An antibody Fv against a bacterial cupin domain protein

The starting design is an antibody Fv that lies across the strands and adjoining loops of a bacterial cupin domain protein.

Target sequence: MSAAYLHIADLCREAQPPENGILSRTIYQDDRIKAVLFGFAAGQELSEHTASTPATLQFLSGEATLLLGEDEKPAGPGTFVQMGAGLKHAIHAKTPTVMLLLLHKDKA

Starting design: VH: EVQLVESGGGLVQPGGSLKLSCAASGFNFEFSSMNWVRQAPGKGLEWVARIRAEFLGGDTYYADSVKDRFTISRDDSKNTAYLQMNNLKTEDTAVYYCARLGYDRFNRSAYWGQGTLVTVSS VL: QTVVTQEPSLTVSPGGTVTLTCGSSTGAITTSNSVNWVQQKPGQAPRGLIGSTKILVSGTPARFSGSLLGGKAALTLSGVQPEDEAEYYCLLSLISYSVFGGGTKLTVL

Predicted structure:
Amino acid sequence: MSAAYLHIADLCREAQPPENGILSRTIYQDDRIKAVLFGFAAGQELSEHTASTPATLQFLSGEATLLLGEDEKPAGPGTFVQMGAGLKHAIHAKTPTVMLLLLHKDKA
Amino acid sequence: EVQLVESGGGLVQPGGSLKLSCAASGFNFEFSSMNWVRQAPGKGLEWVARIRAEFLGGDTYYADSVKDRFTISRDDSKNTAYLQMNNLKTEDTAVYYCARLGYDRFNRSAYWGQGTLVTVSS
Amino acid sequence: QTVVTQEPSLTVSPGGTVTLTCGSSTGAITTSNSVNWVQQKPGQAPRGLIGSTKILVSGTPARFSGSLLGGKAALTLSGVQPEDEAEYYCLLSLISYSVFGGGTKLTVL
């Protein structure tokens, strides 16, 4: 390992939403966690899916709608979600949106 | 316009191998989980395999009937899913469909290909 | 090993109402599960009708609806049309695998 830490001063600058589509970037990964940063153009979505691991969603900018199981929740800057493995979820960006995803690998 | 186009089917003898392709367009393939489903002549639908999107870890899952013989994979740069089928048996004879089955009240699109026929016969 | 059970066949008159069910051998189907309903007519590829248990796929006629009833997933057709004569499959999706039911042949007389 080349350094004792990873420092990114501003996550929103690292995955600015494109004009169309979705930008994704894995910003950190080890045996215990995978961190993926998303930039959504307005109207883009991650349709209903499940993850095999627990996951954290952290919204950093923009406005989106979350589907968490059967529940619909708004999301914007500062919205935090912790979810268990197997929960159905979806994310639908209303405006250009930046979101951090952490997948928690179950090795501990 | 969304399209899923399967290819690579054909006639093969028992013990043989084939690789199926599913070319996708018109949706965010790299962020979708993809499935293979088959239908033997005169029979019902059977789910065969799923591959999750890479951002979810890219996990693969198989029906017990094909486990250890079939491998699902994806190439997001080509918007294509694959099914490598090894040690084929006559009971693997079927039309093979690829499908995108994850949708919700905002994205209500479900997509099936037209299928590719695999015949395993001596 | 999960088995998904559907009625083998059902008959309904044009204009009638029919409910198809989808049950799991491992317990009640709940909102934490995802059930897809798929229509297939003879000689054709399958067509998705309902996803996520109750969400109509784009292009699905409004006479179709999906629900949970008594621990089973249900597909209800209200005002059945002759063109609804088809085979209907439910697909139960779990974390690590999915299972089709055996299919229900719907006859419209």

Numbering is sequential along each chain. Binder residues carry the label VH or VL, and all others belong to the target. Structures and the effects of sequence changes alike come from prediction, not measurement.

VH F31 in CDR-H1 and VH F55 in CDR-H2 share a hydrophobic patch around target F38 and L46. CDR-H3 runs past the polar E45, S47 and E48 toward L67 and H92, while the light chain meets E48, E70 and K88. Each round is compared with the reference, the best design so far.

Round 1 makes the replacement VL S32R in CDR-L1, and the ranking is essentially unchanged. Serine only grazes target K88, and arginine finds no lasting partner. The starting design remains the reference.

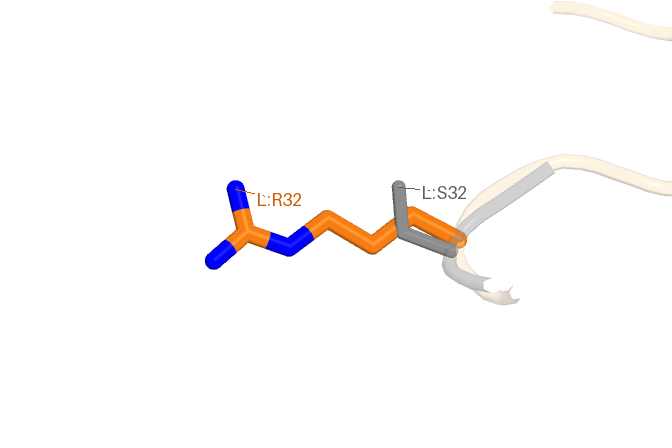
VL S32R is shown with the old side chain gray and the new one orange, with no target residue (blue in other close-ups) near enough to draw. Here and below, any dashes link polar atoms that lie close in one sampled model; the discussion ignores those that don't recur across predictions.

Round 2 combines VH R105L with VL I95Q and ranks far lower. In the reference, the arginine lies against target L67 and pairs with E72, and the isoleucine rests on G86. The variant cannot be placed reliably, and neither replacement can be blamed alone.

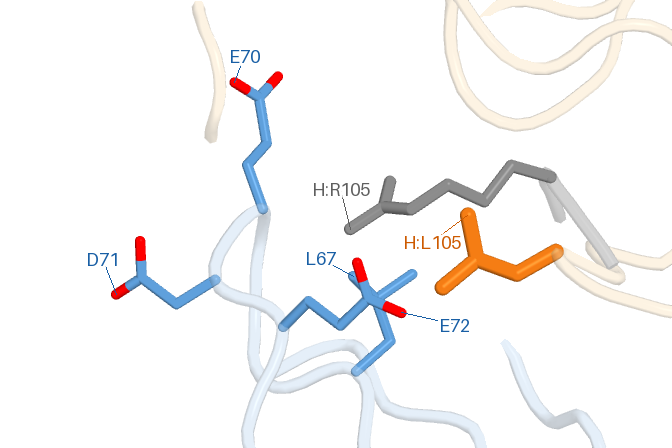
VH R105L is shown with target L67, E70, D71 and E72.

In round 3, VH L56H in CDR-H2 is expected to reduce affinity. Leucine sits against target H49 and A51. A more polar ring may suit that spot less well, but the new pose is too uncertain to tell.

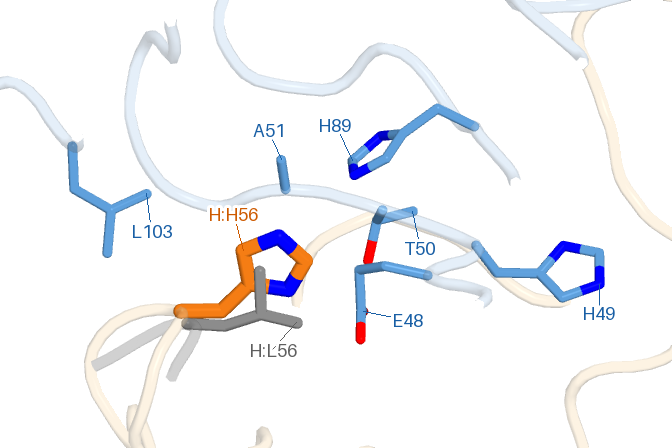
VH L56H is shown with target residues including H49, A51 and L103.

Round 4 introduces VH S33E in CDR-H1, which ranks higher and enters the reference. Neither serine nor glutamate holds a steady contact with the target, and VH E54 loses its salt bridge to K34, so the contacts do not explain the gain.

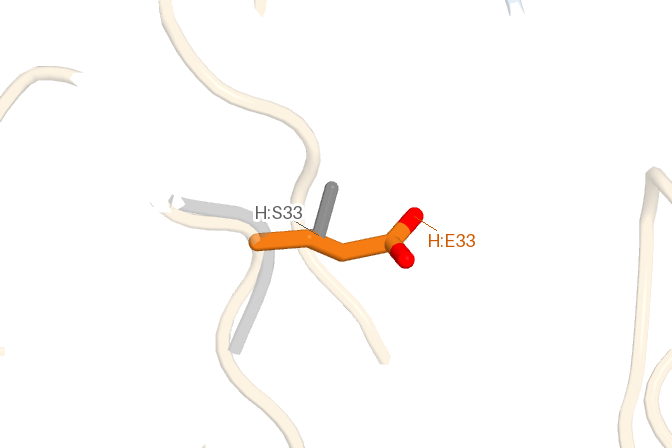
VH S33E is shown with no target residue close enough to draw.

Round 5 pairs VH R52K with VL S34N, and the modelled interaction stays about as strong. Lysine reproduces arginine's hydrogen bonds to target T50, while asparagine, like serine, only brushes E48 and K88. Neither is kept.

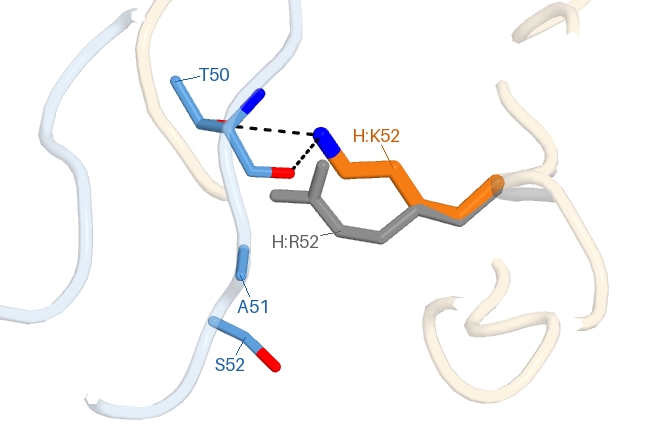
VH R52K is shown with target T50, A51 and S52.

In round 6, VH R105F in CDR-H3 is expected to enhance affinity and is carried forward. The salt bridge to target E72 gives way to packing against L67 and a backbone hydrogen bond to E45. An aromatic ring plausibly suits this leucine surface better than a flexible, charged chain. The benefit may also be spread more widely: VL S34 and VL S52 gain hydrogen bonds to E48 and K88, although VH D59 and VH D104 lose theirs to S52 and E48.

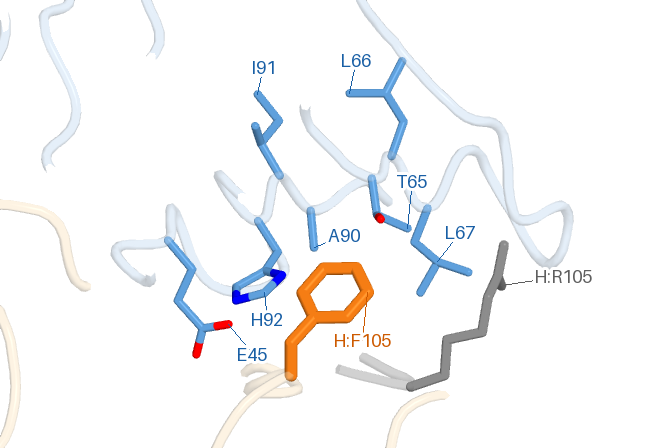
VH R105F is shown, with the old binder laid onto the new pose, near target E45, L67, A90 and H92.

Round 7 tries VH D104N, and the modelled interaction gets weaker. Aspartate lies close to the like charge of target E45, and asparagine keeps that packing without the repulsion, so the local chemistry does not explain the decline. Farther away, VL S52 loses its backbone hydrogen bond to K88, and VL K54 its packing against E70.

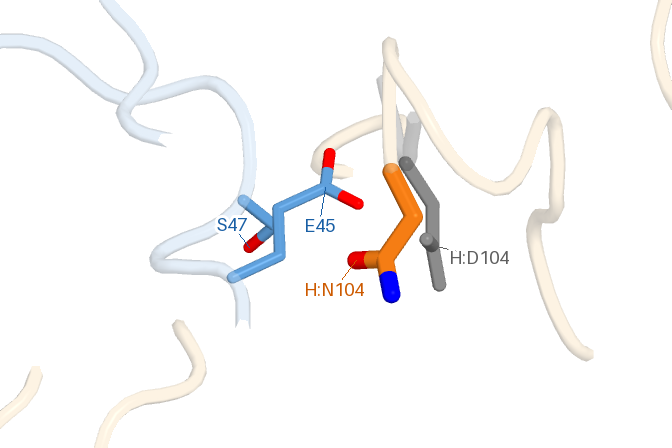
VH D104N is shown with target E45 and S47.

Round 8, VH D104L with VH F105K, is computed to be strongly unfavorable. Leucine loses the contact with target E45, while lysine still reaches L67 and forms a salt bridge with E72. Light-chain hydrogen bonds to E48 and K88 also disappear. The new ion pair apparently cannot offset these losses.

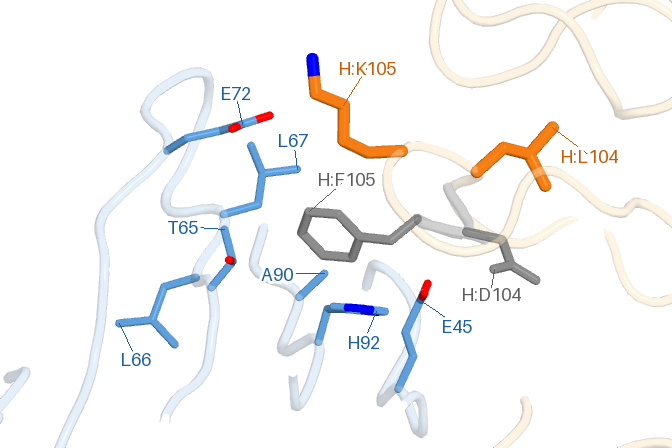
VH D104L and VH F105K are shown with target residues including E45, L67 and E72.

With VH G57D in round 9, the modelled interaction gets stronger, and this design becomes the reference. Glycine scarcely reaches target K34, whereas aspartate forms salt bridges with both K34 and K105. Matching these lysines with a negative charge on CDR-H2 is the likely source of the gain.

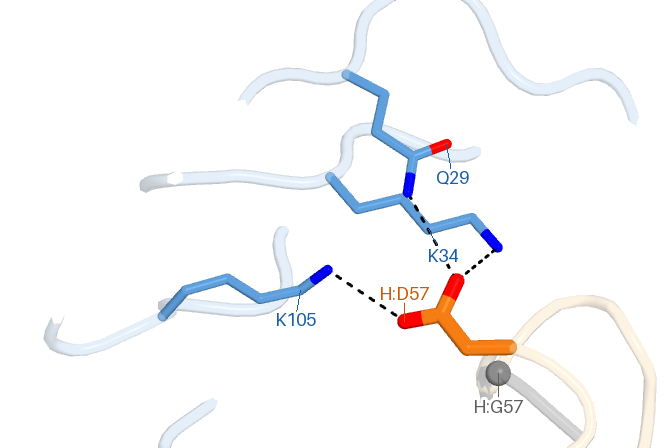
VH G57D is shown with target Q29, K34 and K105.

Round 10 brings VH E33R and VH E54D, which together are expected to hurt. Where glutamate only skims target H49, arginine bonds to the S47 backbone and pairs with E48. The shorter acid at VH 54 keeps its backbone hydrogen bond to K34. VH D104 loses its bond to S47, but the contacts give no clear cause for the decline.

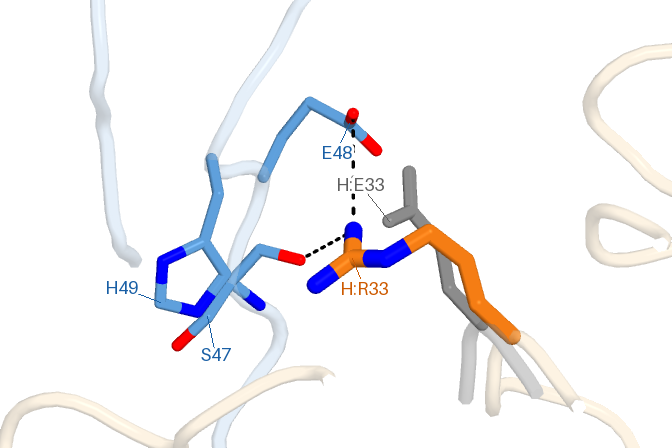
VH E33R is shown with target S47, E48 and H49.

In round 11, VH G102A is computed to be about neutral and is not kept. Glycine lies at the fringe of target S47 and E48, and alanine likewise makes only a glancing contact with E48.

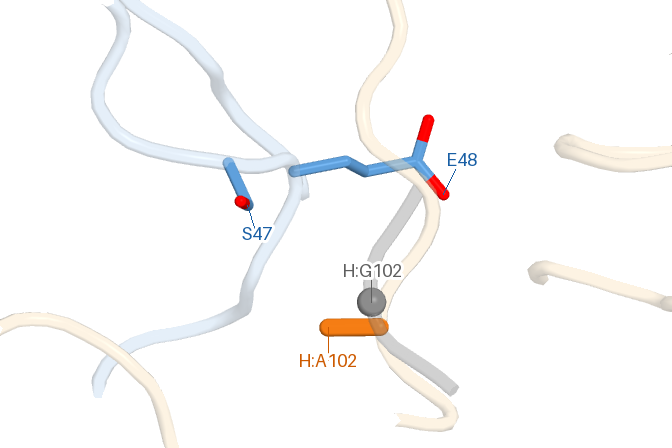
VH G102A is shown with target S47 and E48.

Round 12 joins VH E30R to VH F105K and ranks lower. Arginine turns a marginal contact with target S24 into a hydrogen bond. Lysine keeps L67 and pairs with E72, but the backbone hydrogen bonds from VH 105, VH F106 and VH N107 to E45 vanish. This fits a preference for phenylalanine at VH 105, though the lysine is not tested alone.

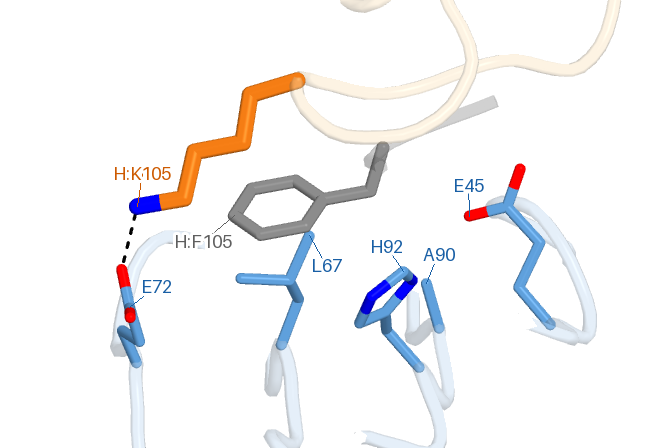
VH F105K is shown with target E45, L67, E72, A90 and H92.

VL S34L, in round 13, is expected to reduce affinity. Serine donates a hydrogen bond to target E48, whereas leucine simply presses against E48, T50 and K88. Nonpolar bulk seems a poor substitute for a hydroxyl among these polar groups.

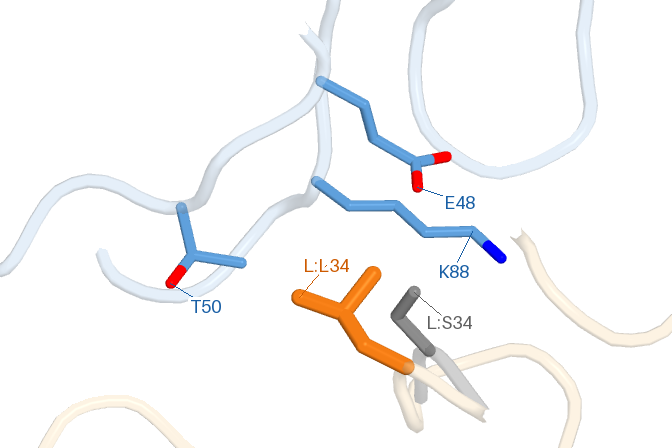
VL S34L is shown with target E48, T50 and K88.

Round 14 combines VH D104N with VL I95S; the pair is expected to help, and both enter the reference. Asparagine keeps the contacts with target E45 and S47 without the like charge. In CDR-L3, serine lies against T50 and S52, where isoleucine meets S52 and G86. VL S32 also gains packing with L87 and a backbone hydrogen bond with K88, perhaps because the light chain settles closer. Since VH D104N alone is unfavorable in round 7, the serine or the combination may be responsible, but the reference has changed in between and neither is isolated here.

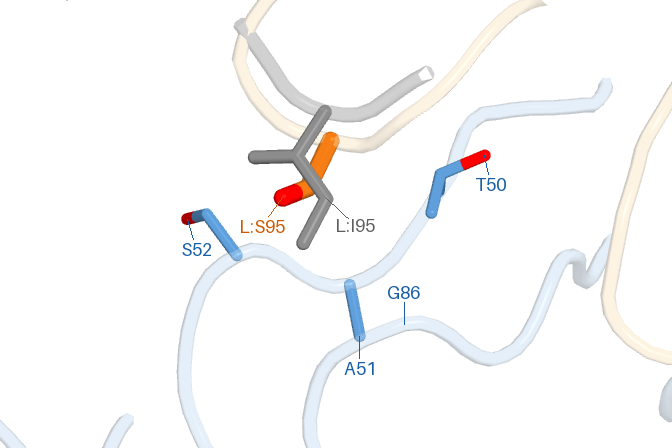
VL I95S is shown with target T50, A51, S52 and G86.

In round 15, VH F55L ranks far lower. Phenylalanine covers target F38, L46 and L101 while its backbone bonds to K34. With leucine, no dependable pose emerges, which suggests that this patch needs the breadth of a ring as well as hydrophobicity.

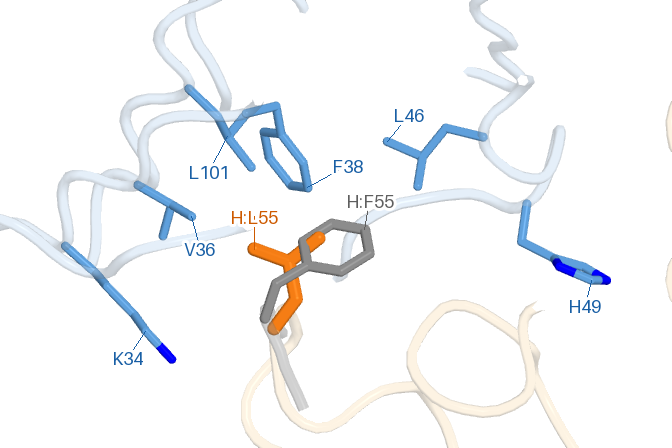
VH F55L is shown with target residues including K34, F38, L46 and L101.

Round 16 makes VH Y103T, and the modelled interaction gets much weaker. Tyrosine lies against target E48 and L67 and pairs backbone to backbone with E48. Threonine hardly reaches E48, and VH F105 loses its hold on L67 and its hydrogen bond to E45. The tyrosine probably helps to position the rest of CDR-H3.

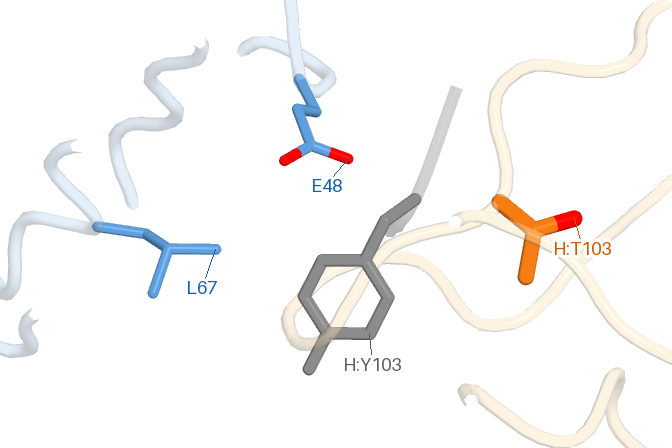
VH Y103T is shown with target E48 and L67.

In round 17, VH F31G is expected to reduce affinity sharply. The ring's packing against target I22, S24, F38 and L46 is exchanged for a backbone hydrogen bond with S47, and CDR-H2 loses contacts with K34 and L103. The new bond appears to be little compensation for uncovering a hydrophobic surface.

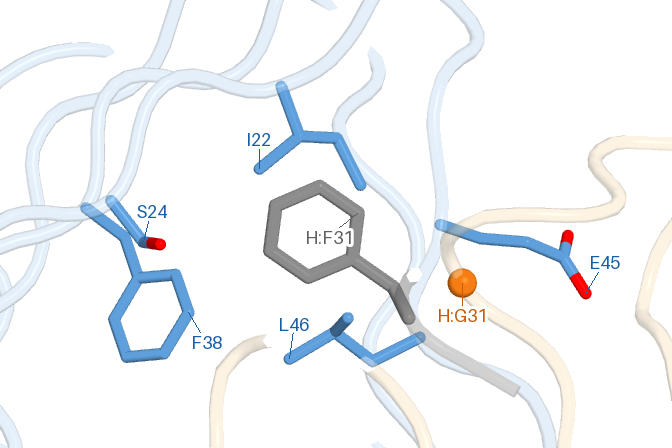
VH F31G is shown with target I22, S24, F38, E45 and L46.

The best design is that of round 14, carrying VH S33E, VH G57D, VH D104N, VH R105F and VL I95S. It ranks far higher than the start, and its interface is predicted with confidence.

Final design: VH: EVQLVESGGGLVQPGGSLKLSCAASGFNFEFSEMNWVRQAPGKGLEWVARIRAEFLDGDTYYADSVKDRFTISRDDSKNTAYLQMNNLKTEDTAVYYCARLGYNFFNRSAYWGQGTLVTVSS VL: QTVVTQEPSLTVSPGGTVTLTCGSSTGAITTSNSVNWVQQKPGQAPRGLIGSTKILVSGTPARFSGSLLGGKAALTLSGVQPEDEAEYYCLLSLSSYSVFGGGTKLTVL

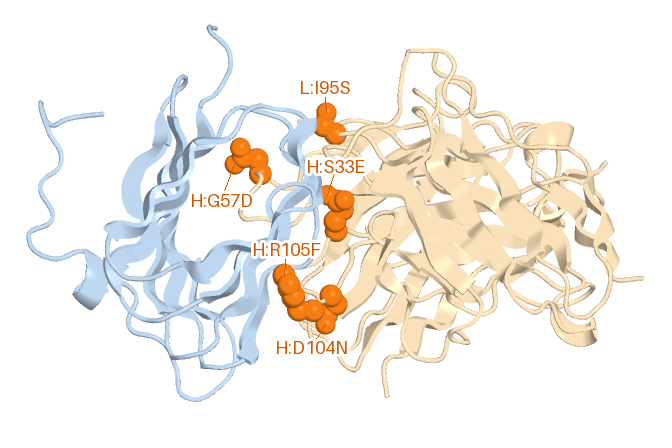
The final complex is shown with the target pale blue, the binder pale orange and the side chains that differ from the start as orange spheres.

Against this target, the predictions favor aromatic anchors: VH F31 and VH F55 on the patch around F38 and L46, and VH Y103 and VH F105 beside L67. Around them, they favor an acid at VH 57 facing K34 and K105, and a small hydrogen-bond donor at VL 34 facing E48. Neutral, polar residues at VH 104 and VL 95 are favored as a pair, and glutamate at VH 33 without an evident contact to explain it. Either arginine or lysine serves at VH 52, next to T50. The predictions argue against shrinking the aromatic anchors, putting histidine at VH 56 or leucine at VL 34, and giving up the ring at VH 105 for a salt bridge to E72.